# Reading a nanobody interface on a DUF4397 domain protein, one substitution at a time

The target is a DUF4397 domain-containing protein from Clostridia, and the binder is a nanobody; residues are numbered sequentially along each chain.

Target sequence: MFGNECCQQIVSILTDNGVVNFIISPNTYVVNEKRLRRGMNVAAFYDVNLPVPLIYPPQYQAVIITEKRPQENVMVDYFNNRLEAVNNSLKLNVGRGTDVVTPNGQRFTCNLRNRLLIVFYGATTRSIPPQTTPDKIIVMC

Starting nanobody sequence: EVQLVESGGGLVQAGESLRLSCAASGSTISNSPGGWYRQPPGKQREGVAAITARGSTQYAESVKGRFAISKANAKNTVYLQMNSLRPEDTAVYYCKVPIGYGIYWGQGTQVTVSS

Structures and binding effects here are all computed, not measured, so experiments may show something different.

## Trial 1: Y101R

Problem: The parent sequence, meaning the best design so far, is here the starting nanobody. Y101 sits in its CDR3. Does Y101R help or hurt?

Solution: It is predicted to help, and R101 joins the parent sequence. Y101 packs on the target's F45 and V74 and hydrogen-bonds to the backbone of V74. R101 gives all that up for a hydrogen bond to the target's N73. A likely reason is that a charged, polar side chain suits N73, though the contacts lost make this a tentative reading.

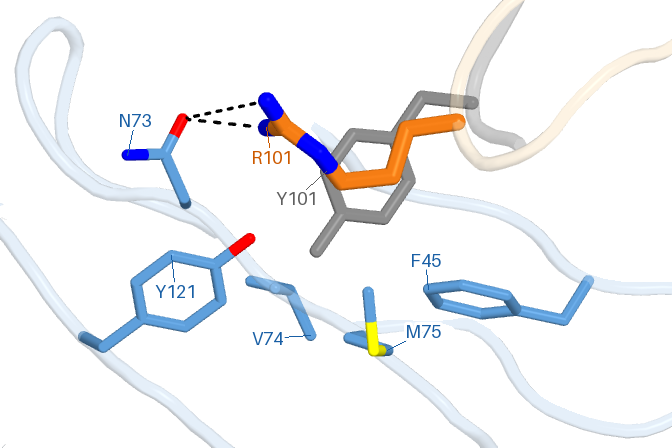
Close-up of Y101R, with the old side chain in gray, the new one in orange and target residues, including F45, N73 and V74, in blue. These views use one predicted model apiece and draw its polar contacts as dashes; the description keeps to bonds found in a majority of the models.

## Trial 2: T52W, Q58M and Y104N

Problem: T52 and Q58 lie in CDR2, Y104 in CDR3. For the variant carrying all three substitutions, indicate the direction of any change in predicted binding.

Solution: Sharply downward: binding is predicted to deteriorate a great deal, and the parent sequence stands. In the parent, T52 packs on the target's N49 and L50, while Q58 packs on P51 and L54 and hydrogen-bonds to the backbone of V52. Y104 only grazes N17. The variant's modelled pose is too uncertain to yield new contacts. Perhaps the large tryptophan crowds a place that holds a small threonine, but the three changes cannot be separated.

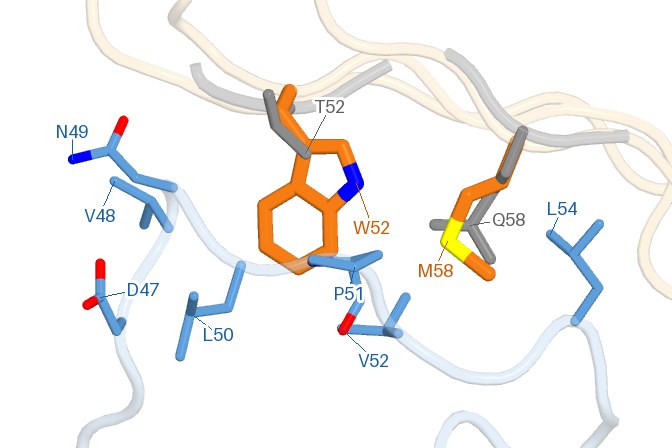
Close-up of T52W and Q58M, laid onto the earlier design's pose, with target residues including N49, L50, P51 and V52.

## Trial 3: A50Q, P98D and G100Q

Problem: Imagine a version of the parent sequence that differs only by A50Q in CDR2 and P98D and G100Q in CDR3. How does its affinity for the target compare?

Solution: Much higher, by prediction, and all three substitutions are carried forward. A50 merely brushes the target's L54; Q50 packs on P51, V52 and L54 and hydrogen-bonds to the backbone of V52. Q58 loses its own bond to that backbone. P98 has only light contact with the target's Y46 and Y60, whereas D98 hydrogen-bonds to both. Q100 makes slight contact with M75 and V76, where G100 has no lasting partner. The gain plausibly comes from polar side chains finding polar partners, but its split among the three is unknown.

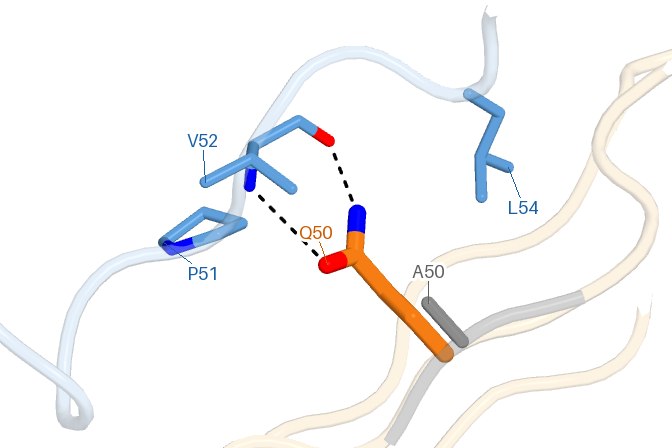
Close-up of A50Q, with target residues P51, V52 and L54.

## Trial 4: P33G and D98G

Problem: P33 is in CDR1 and D98 in CDR3. Do P33G and D98G together help or hurt?

Solution: They are predicted to hurt badly, so neither is kept. P33 packs on the target's V48, and G33 hardly meets it. D98 hydrogen-bonds to Y46 and Y60; G98 keeps only faint contact with Y46 and V48. Glycine has no side chain to replace what is removed, which probably explains the drop, though not how much each position contributes.

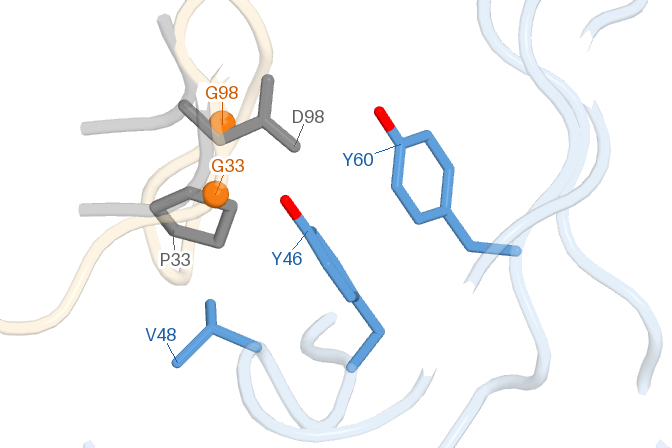
Close-up of D98G and P33G, with target residues Y46, V48 and Y60.

## Trial 5: S30R and Y59N

Problem: S30 is in CDR1 and Y59 in CDR2. For the S30R and Y59N variant, indicate the direction of any change in predicted binding.

Solution: Upward: binding is predicted to improve, and both substitutions enter the parent sequence. The contacts do not show why. Residue 30 lightly touches the target's N87 as serine and as arginine alike, and residue 59 does the same with L54 as tyrosine and as asparagine.

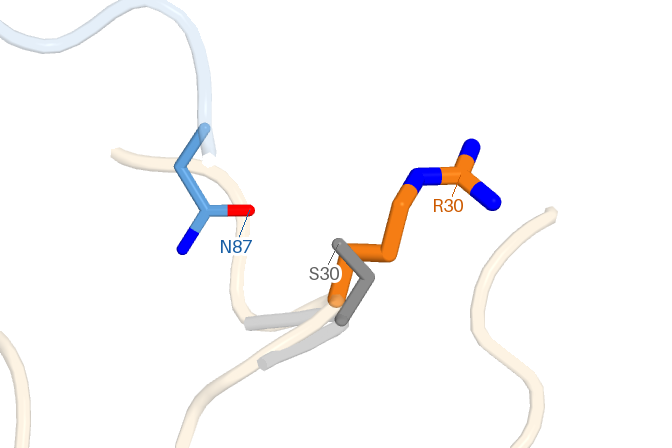
Close-up of S30R, with target residue N87.

## Trial 6: P33S

Problem: Imagine that the parent sequence changes only by P33S, in CDR1. How does its affinity for the target compare?

Solution: Lower, by prediction, and P33 stays. P33 packs on the target's V48; S33 swaps that for a hydrogen bond to Y46. Elsewhere, the backbone pairing of the binder's G47 with L54 disappears, as does Q50's bond to the backbone of V52. One inference is that the nonpolar proline suits V48 better than the small, polar serine does.

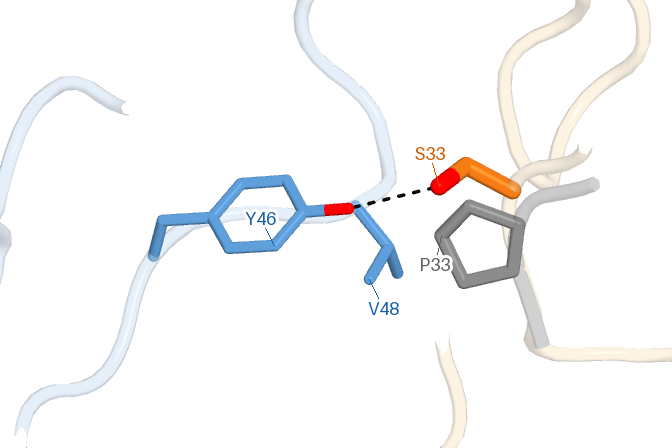
Close-up of P33S, with target residues Y46 and V48.

## Trial 7: A53K, K96V and D98G

Problem: A53 belongs to CDR2, K96 and D98 to CDR3. Does this trio help or hurt?

Solution: It is predicted to hurt severely, and the parent sequence is unchanged. There, A53 pairs backbone to backbone with the target's V48 and packs on it, K96 hydrogen-bonds to Y60, and D98 hydrogen-bonds to Y46 and Y60. The variant has no trustworthy modelled pose, so its contacts cannot be read. V96 and G98 both lack the polar side chains behind those bonds, a probable part of the loss.

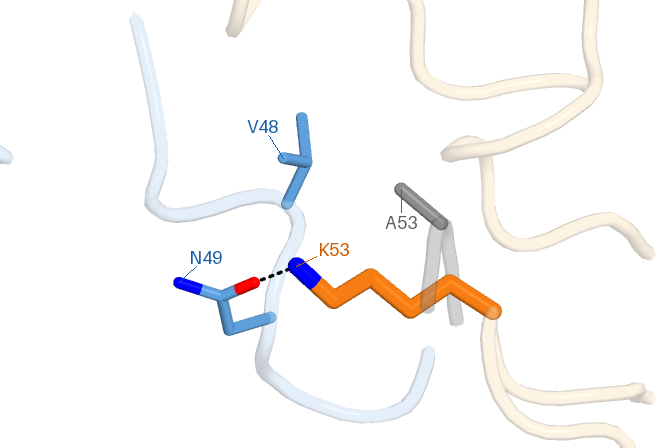
Close-up of A53K, with target residues V48 and N49.

## Trial 8: N31A, A53M and D98M

Problem: These substitutions fall in CDR1, CDR2 and CDR3 respectively. For the variant with all three, indicate the direction of any change in predicted binding.

Solution: Strongly downward, so none is retained. N31 hydrogen-bonds to the target's N87, and A31 has no lasting contact. M53 keeps both the backbone pairing and the packing of A53 on V48. M98 packs on Y46 and Y60 but loses the hydrogen bonds of D98. The lost polar contacts at 31 and 98 probably matter, though M53 is not cleared of blame.

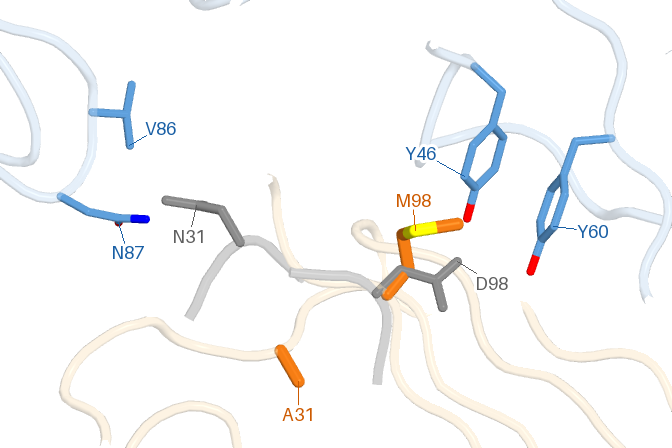
Close-up of D98M and N31A, with target residues Y46, Y60, V86 and N87.

## Trial 9: R101E

Problem: Imagine that the parent sequence changes only by R101E, in CDR3. How does its affinity for the target compare?

Solution: Roughly unchanged, by prediction, and R101 stays for now. In the current parent, R101 no longer has a steady partner on the target, and neither does E101. Nearby, Q100 shifts its hydrogen bond from the backbone of V76 to that of V74. Reversing the charge seems to matter little because the side chain has no firm target contact.

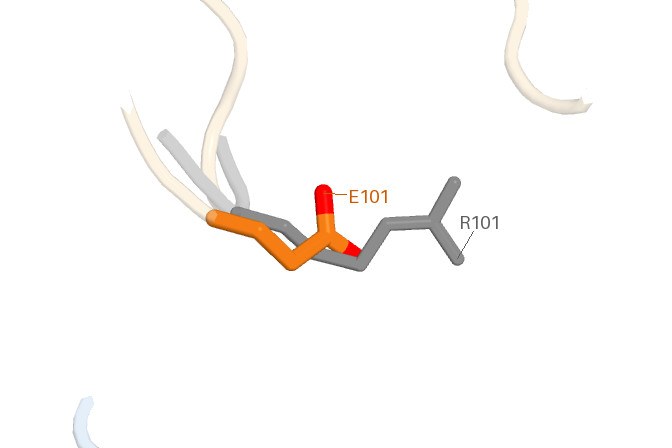
Close-up of R101E, where no target residue is close enough to be drawn.

## Trial 10: R54T

Problem: R54 is in CDR2. Does R54T help or hurt?

Solution: Neither, according to the prediction, and R54 remains. R54 packs on the target's N49 and also bonds to it through the binder's backbone. T54 keeps the packing but loses the backbone bond. The surviving packing may be enough to hold binding level, and the long, charged arginine appears dispensable.

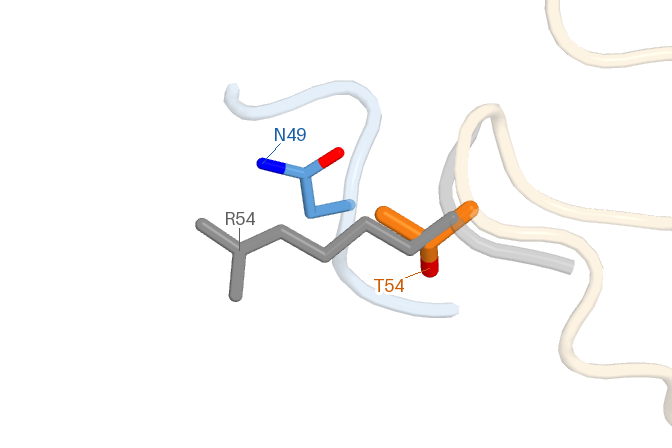
Close-up of R54T, with target residue N49.

## Trial 11: A53W, D98Y and Y104T

Problem: A53 is in CDR2, D98 and Y104 in CDR3. For this triple variant, indicate the direction of any change in predicted binding.

Solution: Steeply downward, and the parent sequence holds. It has A53 against the target's V48, D98 hydrogen-bonded to Y46 and Y60, and Y104 just reaching N17. No dependable pose emerges for the variant. Bulky tryptophan in place of small alanine is one suspect, and the loss of the acid at 98 is another; the trial cannot choose between them.

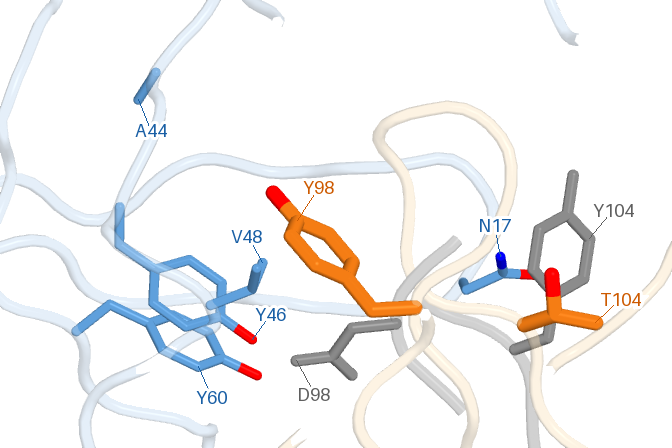
Close-up of D98Y and Y104T, with target residues including N17, Y46, V48 and Y60.

## Trial 12: R54S, R101E and Y104R

Problem: Imagine that the parent sequence changes by R54S in CDR2 and by R101E and Y104R in CDR3. How does its affinity for the target compare?

Solution: Higher, by prediction, and all three are carried forward. S54 keeps the packing and backbone bond that R54 has with the target's N49, and E101 still lacks a steady partner. R104 packs on N17, which Y104 scarcely reaches. I103 meanwhile trades its backbone bond to N17 and its packing on Y60 for packing on P58. The new contact at 104 is a plausible source of the gain, but Y104R is never tested alone.

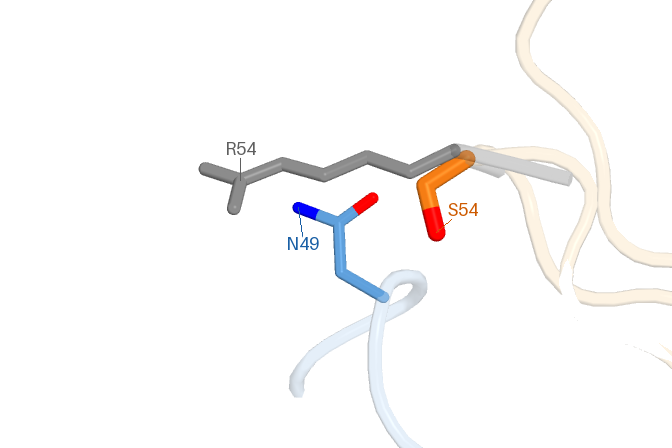
Close-up of R54S, with target residue N49.

## Trial 13: I103G and R104P

Problem: Both positions are neighbors in CDR3. Do I103G and R104P together help or hurt?

Solution: They are predicted to hurt greatly, and both are dropped. I103 packs on the target's V20 and P58; G103 has only a backbone bond to N17. P104 barely reaches N17, where R104 packs. Hydrogen bonds from Y37, G47 and K96 vanish too. Removing the nonpolar isoleucine side chain from a nonpolar patch likely costs binding, alongside an unknown share from R104P.

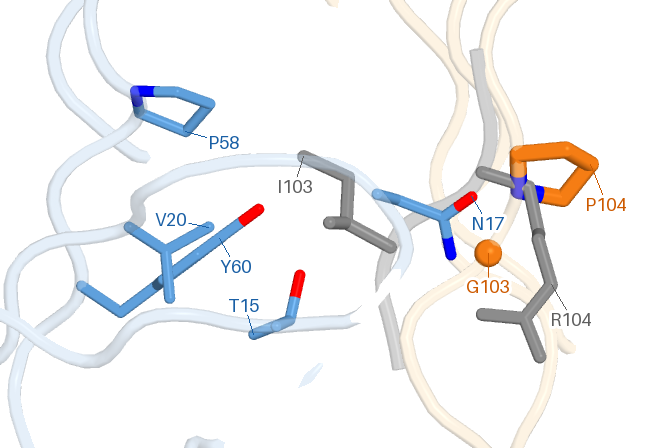
Close-up of I103G and R104P, with target residues including N17, V20, P58 and Y60.

## Trial 14: A53G, S54R and E101G

Problem: A53 and S54 are in CDR2, E101 in CDR3. For this variant, indicate the direction of any change in predicted binding.

Solution: Downward, and the parent sequence is kept. G53 retains the backbone pairing with the target's V48 but not the packing. R54 contacts N49 just as S54 does, and residue 101 has no steady partner either way. In CDR3, Q100 loses its bond to the backbone of V74, and R104 its packing on N17. The missing methyl group of A53 may contribute, but the cause is not isolated.

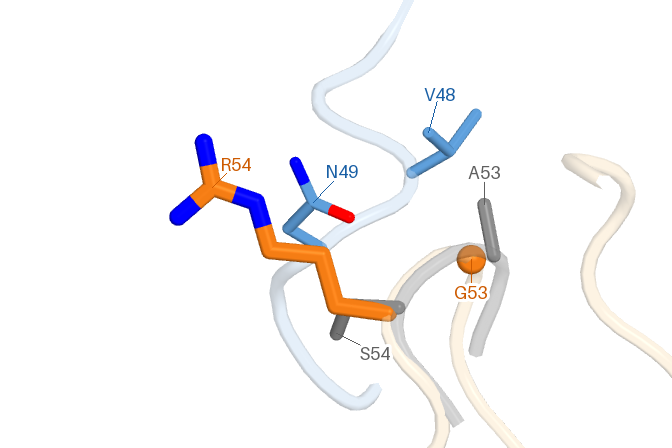
Close-up of A53G and S54R, with target residues V48 and N49.

## Trial 15: Q50I, T52W and Q58V

Problem: Imagine that the parent sequence changes only by these three CDR2 substitutions. How does its affinity for the target compare?

Solution: Far lower, by prediction, and none is adopted. Q50 packs on the target's P51, V52 and L54 and hydrogen-bonds to the backbone of V52; T52 packs on N49, L50 and P51; Q58 packs on P51. The variant's pose is too unsure to compare. I50 cannot make the side-chain hydrogen bond of Q50, a probable but partial reason.

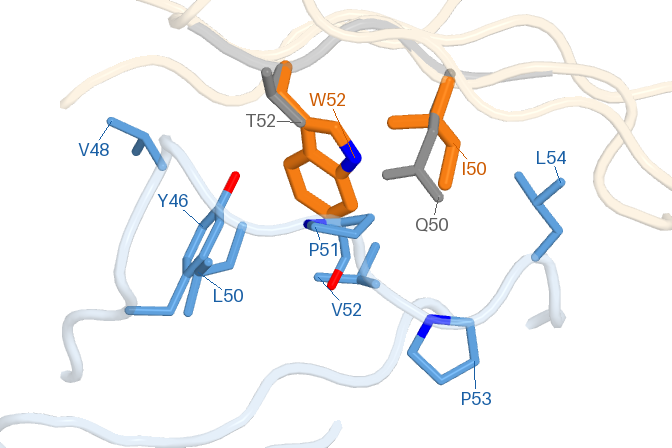
Close-up of Q50I and T52W, laid onto the earlier design's pose, with target residues including L50, P51, V52 and L54.

## The final design

The best design is the parent sequence left by trial 12, predicted to bind far better than the starting nanobody.

Final nanobody sequence: EVQLVESGGGLVQAGESLRLSCAASGSTIRNSPGGWYRQPPGKQREGVAQITASGSTQNAESVKGRFAISKANAKNTVYLQMNSLRPEDTAVYYCKVDIQEGIRWGQGTQVTVSS

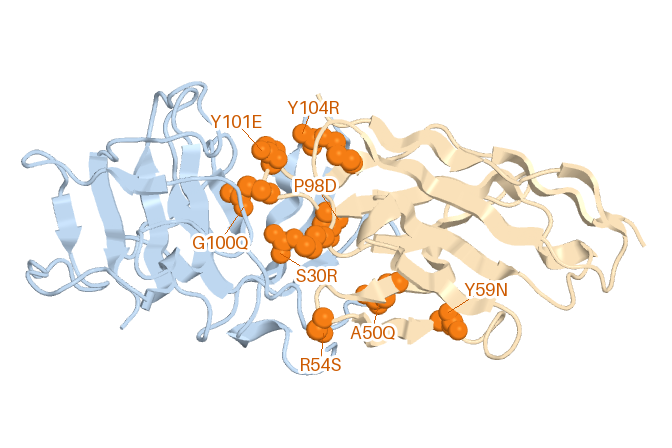
The whole final complex, with the target in pale blue, the binder in pale orange and the side chains that differ from the start as orange spheres.

## What this target wants from a binder

In CDR3, the predictions favor an acid at 98, facing the target's Y46 and Y60. Glycine, methionine and tyrosine there all coincide with large losses, though always in company. They also favor K96, which bonds to Y60, and a nonpolar residue such as I103 against V20 and P58. Arginine at 104 looks useful beside N17, while position 101 tolerates either charge.

In CDR2, the predictions favor glutamine at 50, reaching the backbone of V52, and small A53 against V48. Every replacement at 53 accompanies a loss, even methionine, which keeps the contacts. T52W is best avoided: it appears in two large failures, both alongside changes at Q58. Position 54 is more forgiving, since threonine, serine and arginine can all pack on N49.

In CDR1, the predictions favor proline at 33, where serine alone is worse. They also favor keeping N31 near N87, although its only test is a shared one.